Replacements in a minibinder for L-2,4-diaminobutyric acid acetyltransferase

The binder covered a patch of the acetyltransferase formed by one face of a helix and the loops nearby. Small and hydrophobic side chains lay along the helix, with arginines and aspartates around them. All structures were models, and computation rather than measurement decided whether a replacement strengthened, weakened or maintained binding.

Target sequence: MLTPIAPSTPSTTTAFRPPTVADGGELWRIATDSKTLDVNTSYAYLLWARDYARTSILAEVDGSPAGFVTGYVRPDAPHTLMIWQVAVDDAYRGQRIALRMLQALTDQVGDVTTMETTITDDNAASIGLFTRFAQERGASISRHDLFESAHFPDDHDAERLYRIGPLR

Starting binder, 72 residues: MKEEEIEFIKKILEEAKDIYNMSADQLYDFLDAFTKEEQRLMLELLIEKVEKGEIKPKTAENILEIYKELNQ

Here is the predicted structure of the unmutated complex.
């Protein structure tokens, strides 16, 4: 960084907001660029941005999309927020955006006491992220079997359920 | 850092055993959930394992490079 002093103070703004349909293409791009996510069709991200906006979050840094969380409240557990995907654009590393998105999303939804997500055993970044989130919320985190490898019709590792709560 | 915070960091590293096989991108993503002070401790603990020969050469190289960058 050739000029870290002048622009590093109040010139960088990170905002968190629900996505809209107009954001769907950027959600897809960020997911695709991550290389670590199961990328869904672009249609899935448009659908999520429309119908699950209230349980999802987009992070913007100086107006540019920097990351997202897609989630939903479980139909059979109305106080449980299920996190489907978390992604941060590589260009925006170093700002703890993933953690900050989970905090903002939890505050946005407001009426949930439990967060759930699934993580494969080799995804240390996600395990660390959700463990840190639980610690910051003063919540417990626990790991359970859910989607076994044999449930998948392709060669897919088991997806373990991580449950975080009670949220504060 | 308080001792309680240090033990939390050690527990996270023990639970994330696949960190020993991470690419540089995966290491940056893992560390980005934590403060710089926490990142420094994590990397110092990982360097102990590098010195014992417990980490693959490529990942060891990445750990050492990221630690060097953090301390600049």
């Amino acid at each position: 960084m050739l000029t870290p002093i002048a622009p590093s103070t109040p010139s960088t703004t990170t905002a968190f907001r629900p996505p809209t349909v107009a954001d769907g293409g950027e959600l897809w791009r960020i997911a695709t660029d991550s290389k670590t996510l199961d990328v869904n069709t672009s249609y899935a991200y448009l659908l999520w941005a429309r119908d699950y906006a209230r349980t999802s979050i987009l992070a913007e840094v100086d107006g540019s999309p920097a990351g997202f969380v897609t989630g939903y409240v479980r139909p059979d557990a109305p106080h449980t927020l299920m996190i489907w995907q978390v992604a941060v654009d590589d260009a925006y590393r170093g700002q703890r955006i993933a953690l900050r998105m989970l905090q903002a999303l939890t505050d946005q939804v407001g009426d949930v006491t439990t967060m759930e997500t699934t993580i494969t055993d080799d995804n240390a970044a996600s395990i660390g992220l959700f463990t840190r989130f639980a610690q910051e919320r003063g919540a417990s985190i626990s790991r359970h079997d859910l989607f076994e490898s044999a449930h998948f019709p392709d060669d897919h590792d088991a997806e373990r359920l991580y449950r975080i709560g009670p949220l504060r | 850092m308080k001792e309680e915070e240090i033990e939390f960091i050690k527990k996270i590293l023990e639970e994330a055993k696949d960190i020993y096989n991470m690419s540089a991108d995966q290491l940056y993503d893992f560390l980005d959930a934590f403060t710089k002070e926490e990142q420094r401790l994590m990397l110092e603990l990982l360097i102990e394992k590098v010195e014992k020969g417990e980490i693959k050469p490529k990942t060891a190289e990445n750990i050492l490079e990221i630690y060097k960058e953090l301390n600049q």

In the starting model, the binder's first helix lay against target Thr131, Arg132 and Gln135, and the following loop reached target Asp122 and Ala124. Its second helix ran from target Arg93 to Ala125 and Leu129, while binder Phe34 and Glu38 met target Arg132. Every replacement below was made in the binder, on the best design so far, called the template.

Mutant 1. Asp25→Arg, Ala33→Asp and Phe34→His greatly reduced predicted target engagement relative to the template. No reliable complex emerged. Binder Asp25 had formed a salt bridge with target Arg93, which an arginine would tend to repel. Binder Ala33 and Phe34 had rested on target Leu129 and on Gly128 and Arg132, respectively, so more polar side chains may have weakened that packing too.

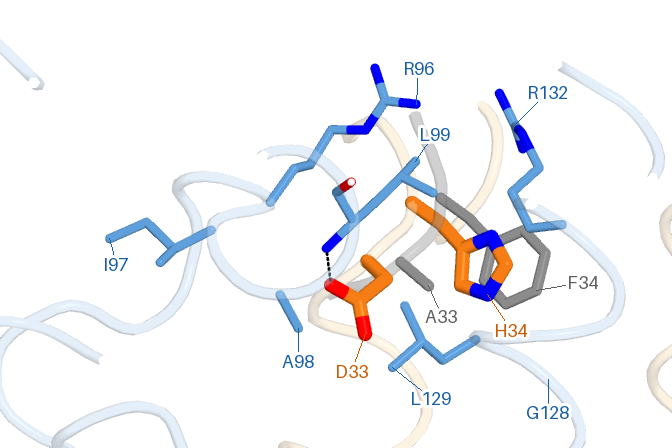
Ala33→Asp and Phe34→His near target Arg96, Gly128, Leu129 and Arg132, with old side chains in gray, new ones in orange and target residues in blue. Dashes in these pictures mark polar contacts in a single prediction; the text goes by what most predictions agree on, which may be fewer bonds.

Mutant 2. Asp25→Glu, Tyr28→Gly and Phe34→Tyr were scored as a probable severe impairment. The binder could not be placed with confidence. Asp25 and Tyr28 had both held target Arg93; glutamate kept the charge at a longer reach, while glycine removed the ring and generally destabilizes a helix. The separate cost of the hydroxyl added at binder position 34 was unknown.

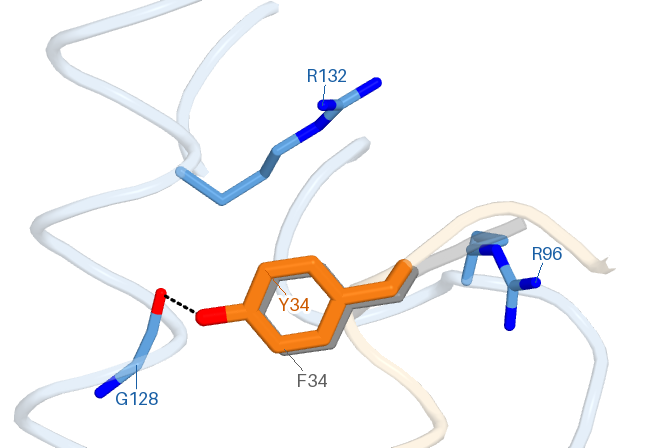
Phe34→Tyr beside target Arg96, Gly128 and Arg132.

Mutant 3. Given Ala16→Val, Phe34→Glu and Glu38→Arg, the mutant was expected to fall far short of the template in binding. Its position on the target was unresolved. Target Arg132 had been held by the Phe34 ring and a salt bridge from Glu38, and the mutant plausibly gave up both. Valine also added bulk where binder Ala16 had touched target Ala124.

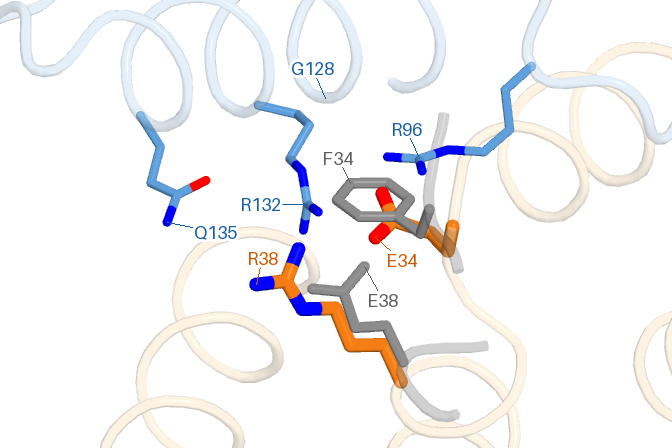
Phe34→Glu and Glu38→Arg, laid onto the template's pose, near target Gly128, Arg132 and Gln135.

Mutant 4. The predicted effect of Ala16→Ser, Asp25→Leu and Glu38→Gln was a large drop in engagement. Modelling found no dependable binding mode. The binder had lost the charges that paired with target Arg93 and Arg132, which seemed a likelier cause than the small serine beside target Ala124, although the effects were not separated.

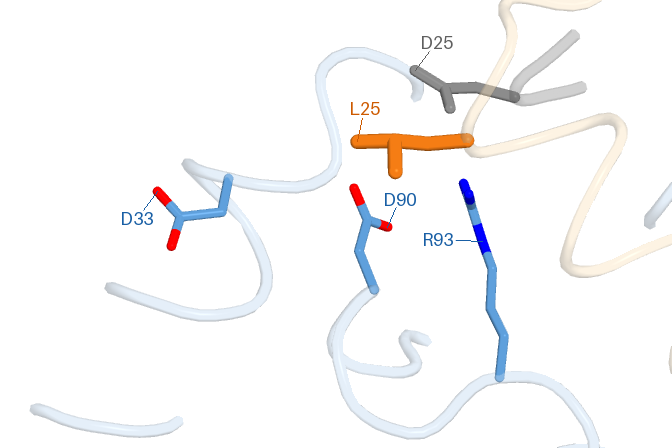
Asp25→Leu, laid onto the template's pose, with target Asp33, Asp90 and Arg93.

Mutant 5. Asp18→Gln with Phe34→Tyr amounted to a probable major loss of binding. No convincing complex was obtained. Binder Asp18 had lain against target Asp122, where removing a negative charge looked harmless. Suspicion therefore fell on the tyrosine, shared with mutant 2, whose hydroxyl may have fitted poorly by target Gly128 and Arg132. The template's contacts did not settle this.

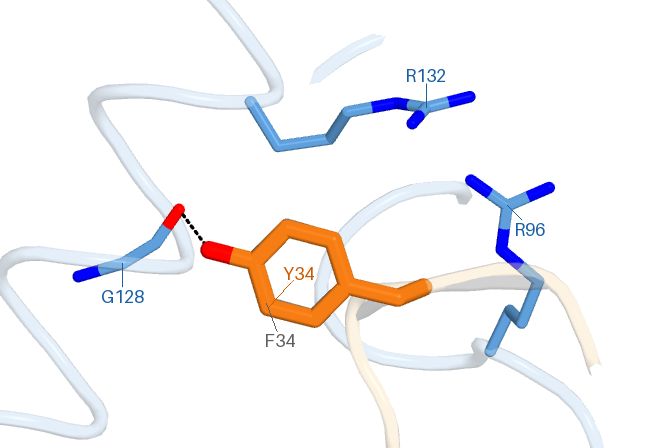
Phe34→Tyr with target Arg96, Gly128 and Arg132 around it.

Mutant 6. With Tyr28→Trp and Ala33→Glu, binding was expected to be far weaker than the template's. The placement was uncertain. Tryptophan put a larger ring where binder Tyr28 had packed on target Arg93. Binder Ala33 had touched target Leu129 and made a backbone hydrogen bond with Arg96; as in mutant 1, a carboxylate may have been unwelcome beside the leucine.

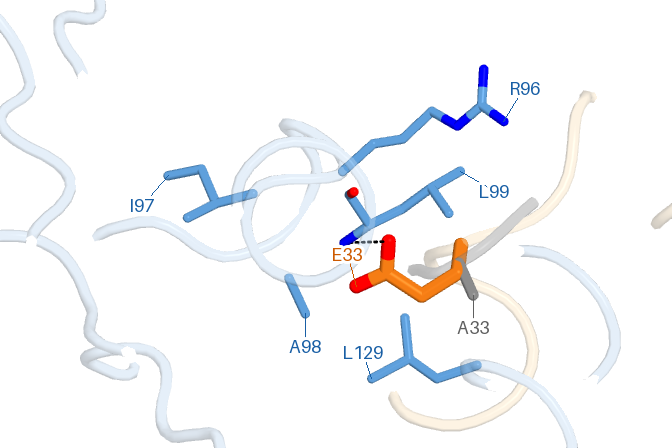
Ala33→Glu among target Arg96, Leu99 and Leu129.

Mutant 7. Phe8→Glu, Asp32→Glu and Glu65→Lys reduced predicted engagement relative to the template. Binder Glu8 traded the ring's packing on target Thr131 and Arg132 for a salt bridge with Arg132, and added a backbone hydrogen bond with Gln135, which binder Ile12 now also touched. Binder Asp32 had hydrogen-bonded to the backbone of target Gly94, Gln95 and Arg96; the longer Glu32 bonded to Gly94, Arg96 and Ile97 and stopped packing on Gly94. Position 65 had no steady contact either way. A poorer fit to that loop may have outweighed the new salt bridge. The starting design remained the template.

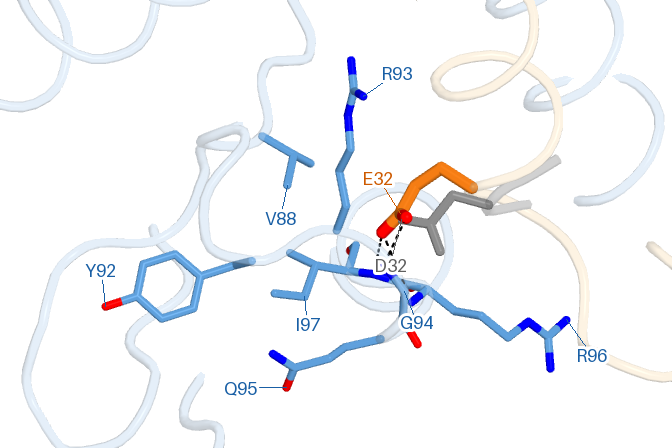
Asp32→Glu against target Arg93, Gly94, Gln95, Arg96 and Ile97.

Mutant 8. For Ala16→Glu, Asp29→Glu and Ala33→Glu, the prediction was a probable severe impairment. No trustworthy docked arrangement appeared. Long acidic side chains replaced alanines that had packed on target Ala124 and Leu129. Binder Asp29 had paired with target Arg93 while lying close to target Asp90, so a longer acid might have upset that balance of attraction and repulsion.

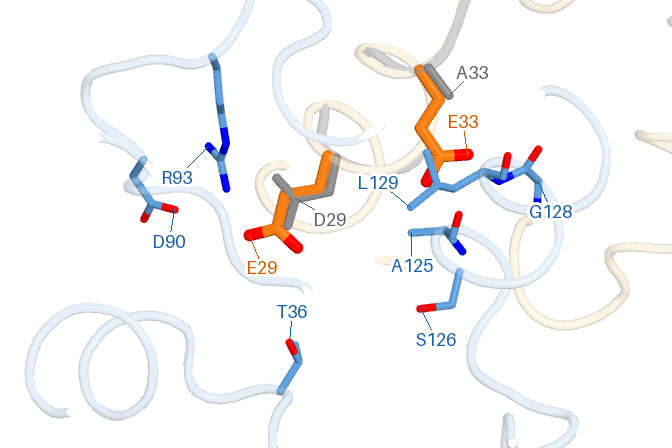
Ala33→Glu and Asp29→Glu, laid onto the template's pose, near target Asp90, Arg93, Ala125 and Leu129.

Mutant 9. Carrying Phe30→Trp and Glu38→Tyr, the mutant was expected to bind much less well than the template. The model did not settle on a complex. Binder Phe30 had lain on target Ala124 and Ala125, where the helix surface may have left little room for a bigger ring. Tyrosine also could not supply the salt bridge with target Arg132.

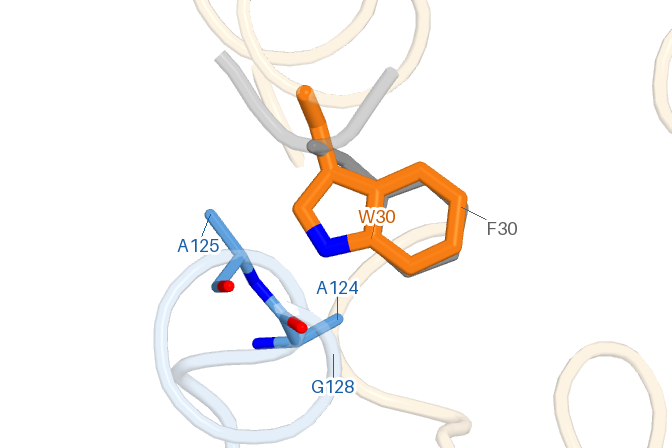
Phe30→Trp, laid onto the template's pose, over target Ala124, Ala125 and Gly128.

Mutant 10. Phe8→Lys and Met22→Leu improved predicted engagement relative to the template. Binder Lys8 gave up the ring's contacts with target Thr131 and Arg132, but kept packing on Gln135 and gained a backbone hydrogen bond with it. Binder Ile12 extended its packing from target Thr131 to Arg132 and Gln135, and Leu22 touched target Ala124 as methionine had. Closer seating of the first helix or the less flexible leucine could have helped; neither was isolated. Both replacements were carried forward in the new template.

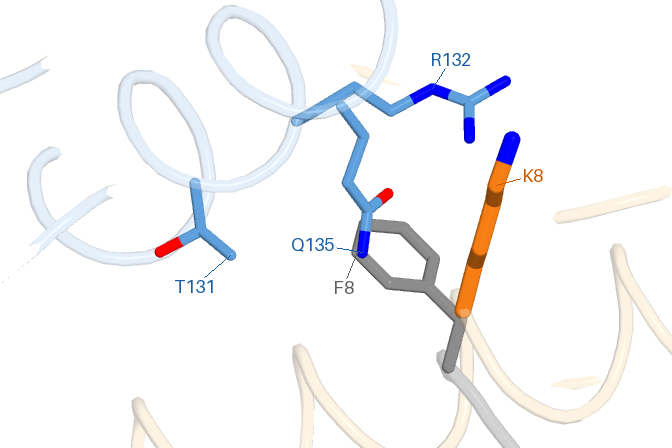
Phe8→Lys beside target Thr131, Arg132 and Gln135.

Mutant 11. Asp18→Lys, Tyr20→Asp and Glu65→Lys registered as a probable improvement. Binder Lys18 packed on target Asp121 as well as Asp122, and neighbouring Lys17 gained contacts with target Asp121 and Ile127. Binder Asp32 lost its hydrogen bond to the backbone of target Gln95, and positions 20 and 65 had no steady contact before or after. A positive charge plausibly suited the acidic loop better, although no salt bridge was seen there and the other replacements may have contributed. This mutant became the template.

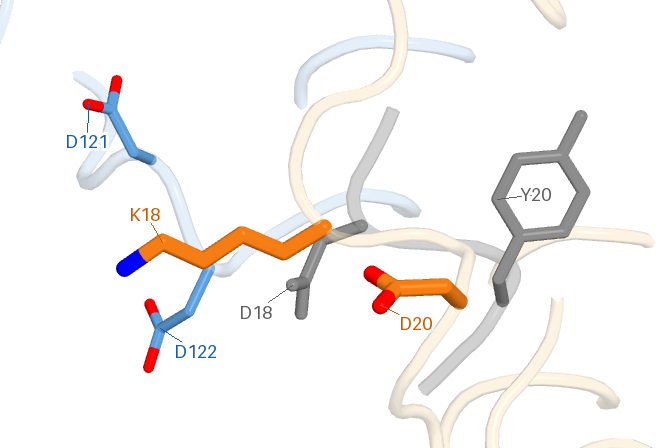
Asp18→Lys and Tyr20→Asp, shown with target Asp121 and Asp122.

Mutant 12. Given Ala16→Lys, Asp29→Glu and Ala33→Leu, the mutant was expected to trail the template by a wide margin. Its binding mode could not be established. Binder Ala16 had only grazed target Ala124 and Ile127. The longer acid between target Asp90 and Arg93 recurred from mutant 8, and leucine, though hydrophobic, may have been the wrong shape for the space beside target Leu129.

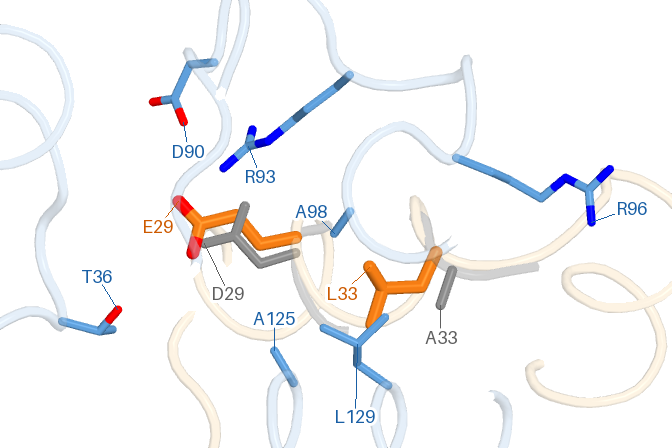
Ala33→Leu and Asp29→Glu, laid onto the template's pose, near target Asp90, Arg93, Arg96 and Leu129.

Mutant 13. Lys17→Asn, Lys18→Asn and Ala33→Asn left predicted engagement comparable to the template's. Binder Lys17 had packed on target Asp121, Ile127 and Arg143, despite sharing the arginine's charge; Asn17 merely brushed Asp121 and Arg143. Binder Asn18 lost target Asp121 but hydrogen-bonded to the backbone of Asp122. Binder Asn33 kept the packing on target Leu129 and bonded to the backbone of Ala125, so this site could accept more than alanine. The new hydrogen bonds perhaps offset the lost packing. The template was retained.

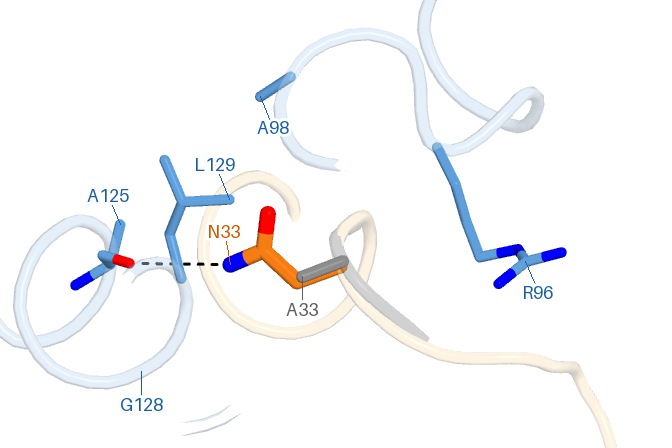
Ala33→Asn near target Ala125, Gly128 and Leu129.

Mutant 14. Leu22→Tyr, Thr35→Phe and Glu38→Met were judged a probable large setback for binding. No well-defined complex resulted. Bulky rings replaced binder side chains that had packed on target Ala124 and Arg96, and may have crowded those sites. Methionine removed the charge paired with target Arg132, a loss common to every mutant at position 38.

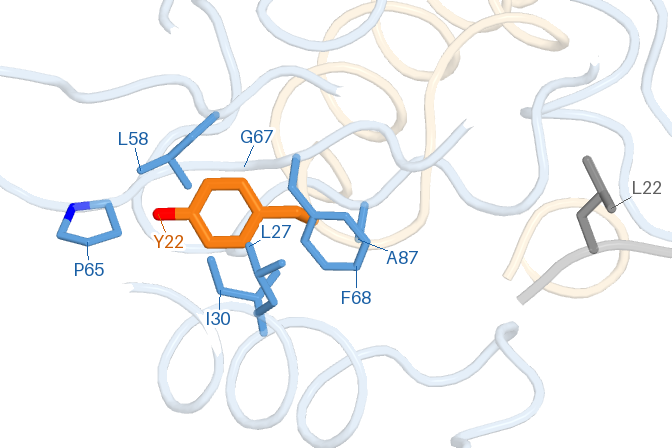
Leu22→Tyr, laid onto the template's pose, with target Leu27, Ile30, Phe68 and Ala87.

Mutant 15. With Glu5→Gln, Asp32→Asn and Glu38→Lys, the mutant was expected to bind far more weakly than the template. The predicted placement was unreliable. Binder Glu5 had made only a glancing contact with target Arg132, whereas lysine at position 38 turned a salt bridge with it into likely repulsion. Asparagine kept the size of Asp32 but lacked its charge, probably making it a weaker partner for the backbone of target Gly94.

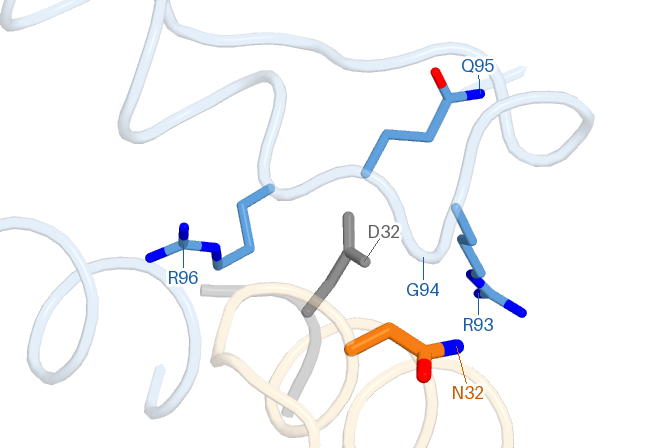
Asp32→Asn beside target Arg93, Gly94, Gln95 and Arg96.

Mutant 16. Ile12→Ala and Lys17→Phe sharply reduced computed engagement relative to the template. The binder had no clear position on the target. Alanine was probably too short to reproduce the packing of Ile12 on target Thr131, Arg132 and Gln135. Phenylalanine put a rigid ring among target Asp121, Ile127 and Arg143; since position 17 had tolerated asparagine, loss of its charge alone seemed an unlikely explanation.

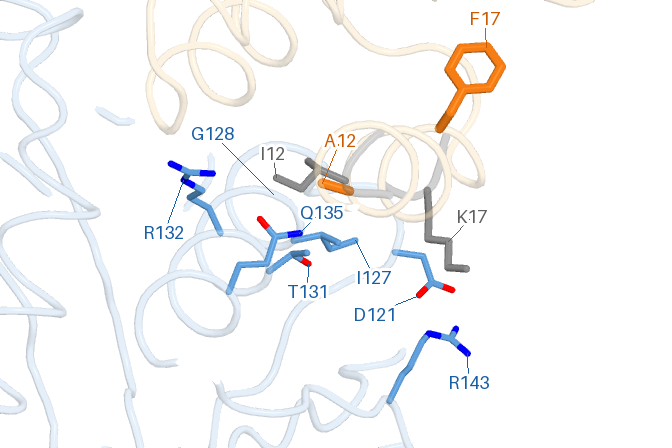
Ile12→Ala and Lys17→Phe with target Asp121, Ile127, Thr131, Arg132, Gln135 and Arg143.

The best design overall was mutant 11, which differed from the start by Phe8→Lys, Asp18→Lys, Tyr20→Asp, Met22→Leu and Glu65→Lys. It was predicted to bind far better than the starting design, with a confidently modelled interface.

Final binder: MKEEEIEKIKKILEEAKKIDNLSADQLYDFLDAFTKEEQRLMLELLIEKVEKGEIKPKTAENILKIYKELNQ

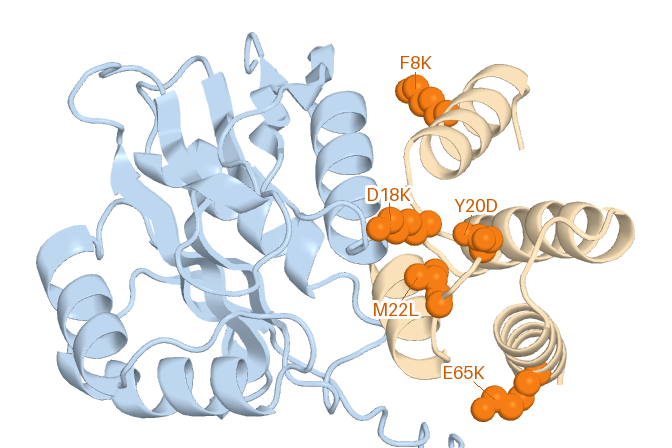
The final complex, with the target in pale blue, the binder in pale orange and the side chains that differ from the start as orange spheres.

The predictions favored a binder that met the target's arginines with acids and rings: Asp25, Asp29 and Tyr28 at target Arg93, and Glu38 and Phe34 at target Arg132, with Asp32 bonding to the backbone of target Gly94. Between these, they favored hydrophobic packing, with binder Ile12 on target Thr131, Arg132 and Gln135, Leu22 and Phe30 over target Ala124, and alanine, or the tolerated asparagine, at position 33 against target Leu129. At the edges, the preferred design had lysine at position 8 by target Gln135 and at positions 17 and 18 by the Asp121–Asp122 loop, where asparagines were also accepted.

The predictions disfavored removing the charge of binder Glu38, neutralizing or lengthening the aspartates at 25 and 32, lengthening Asp29, altering the rings at 28, 30 and 34, replacing Ala16, shortening Ile12, and putting an acid or leucine at 33. Because every mutant combined several replacements, these preferences were inferred from groups of changes rather than established one residue at a time.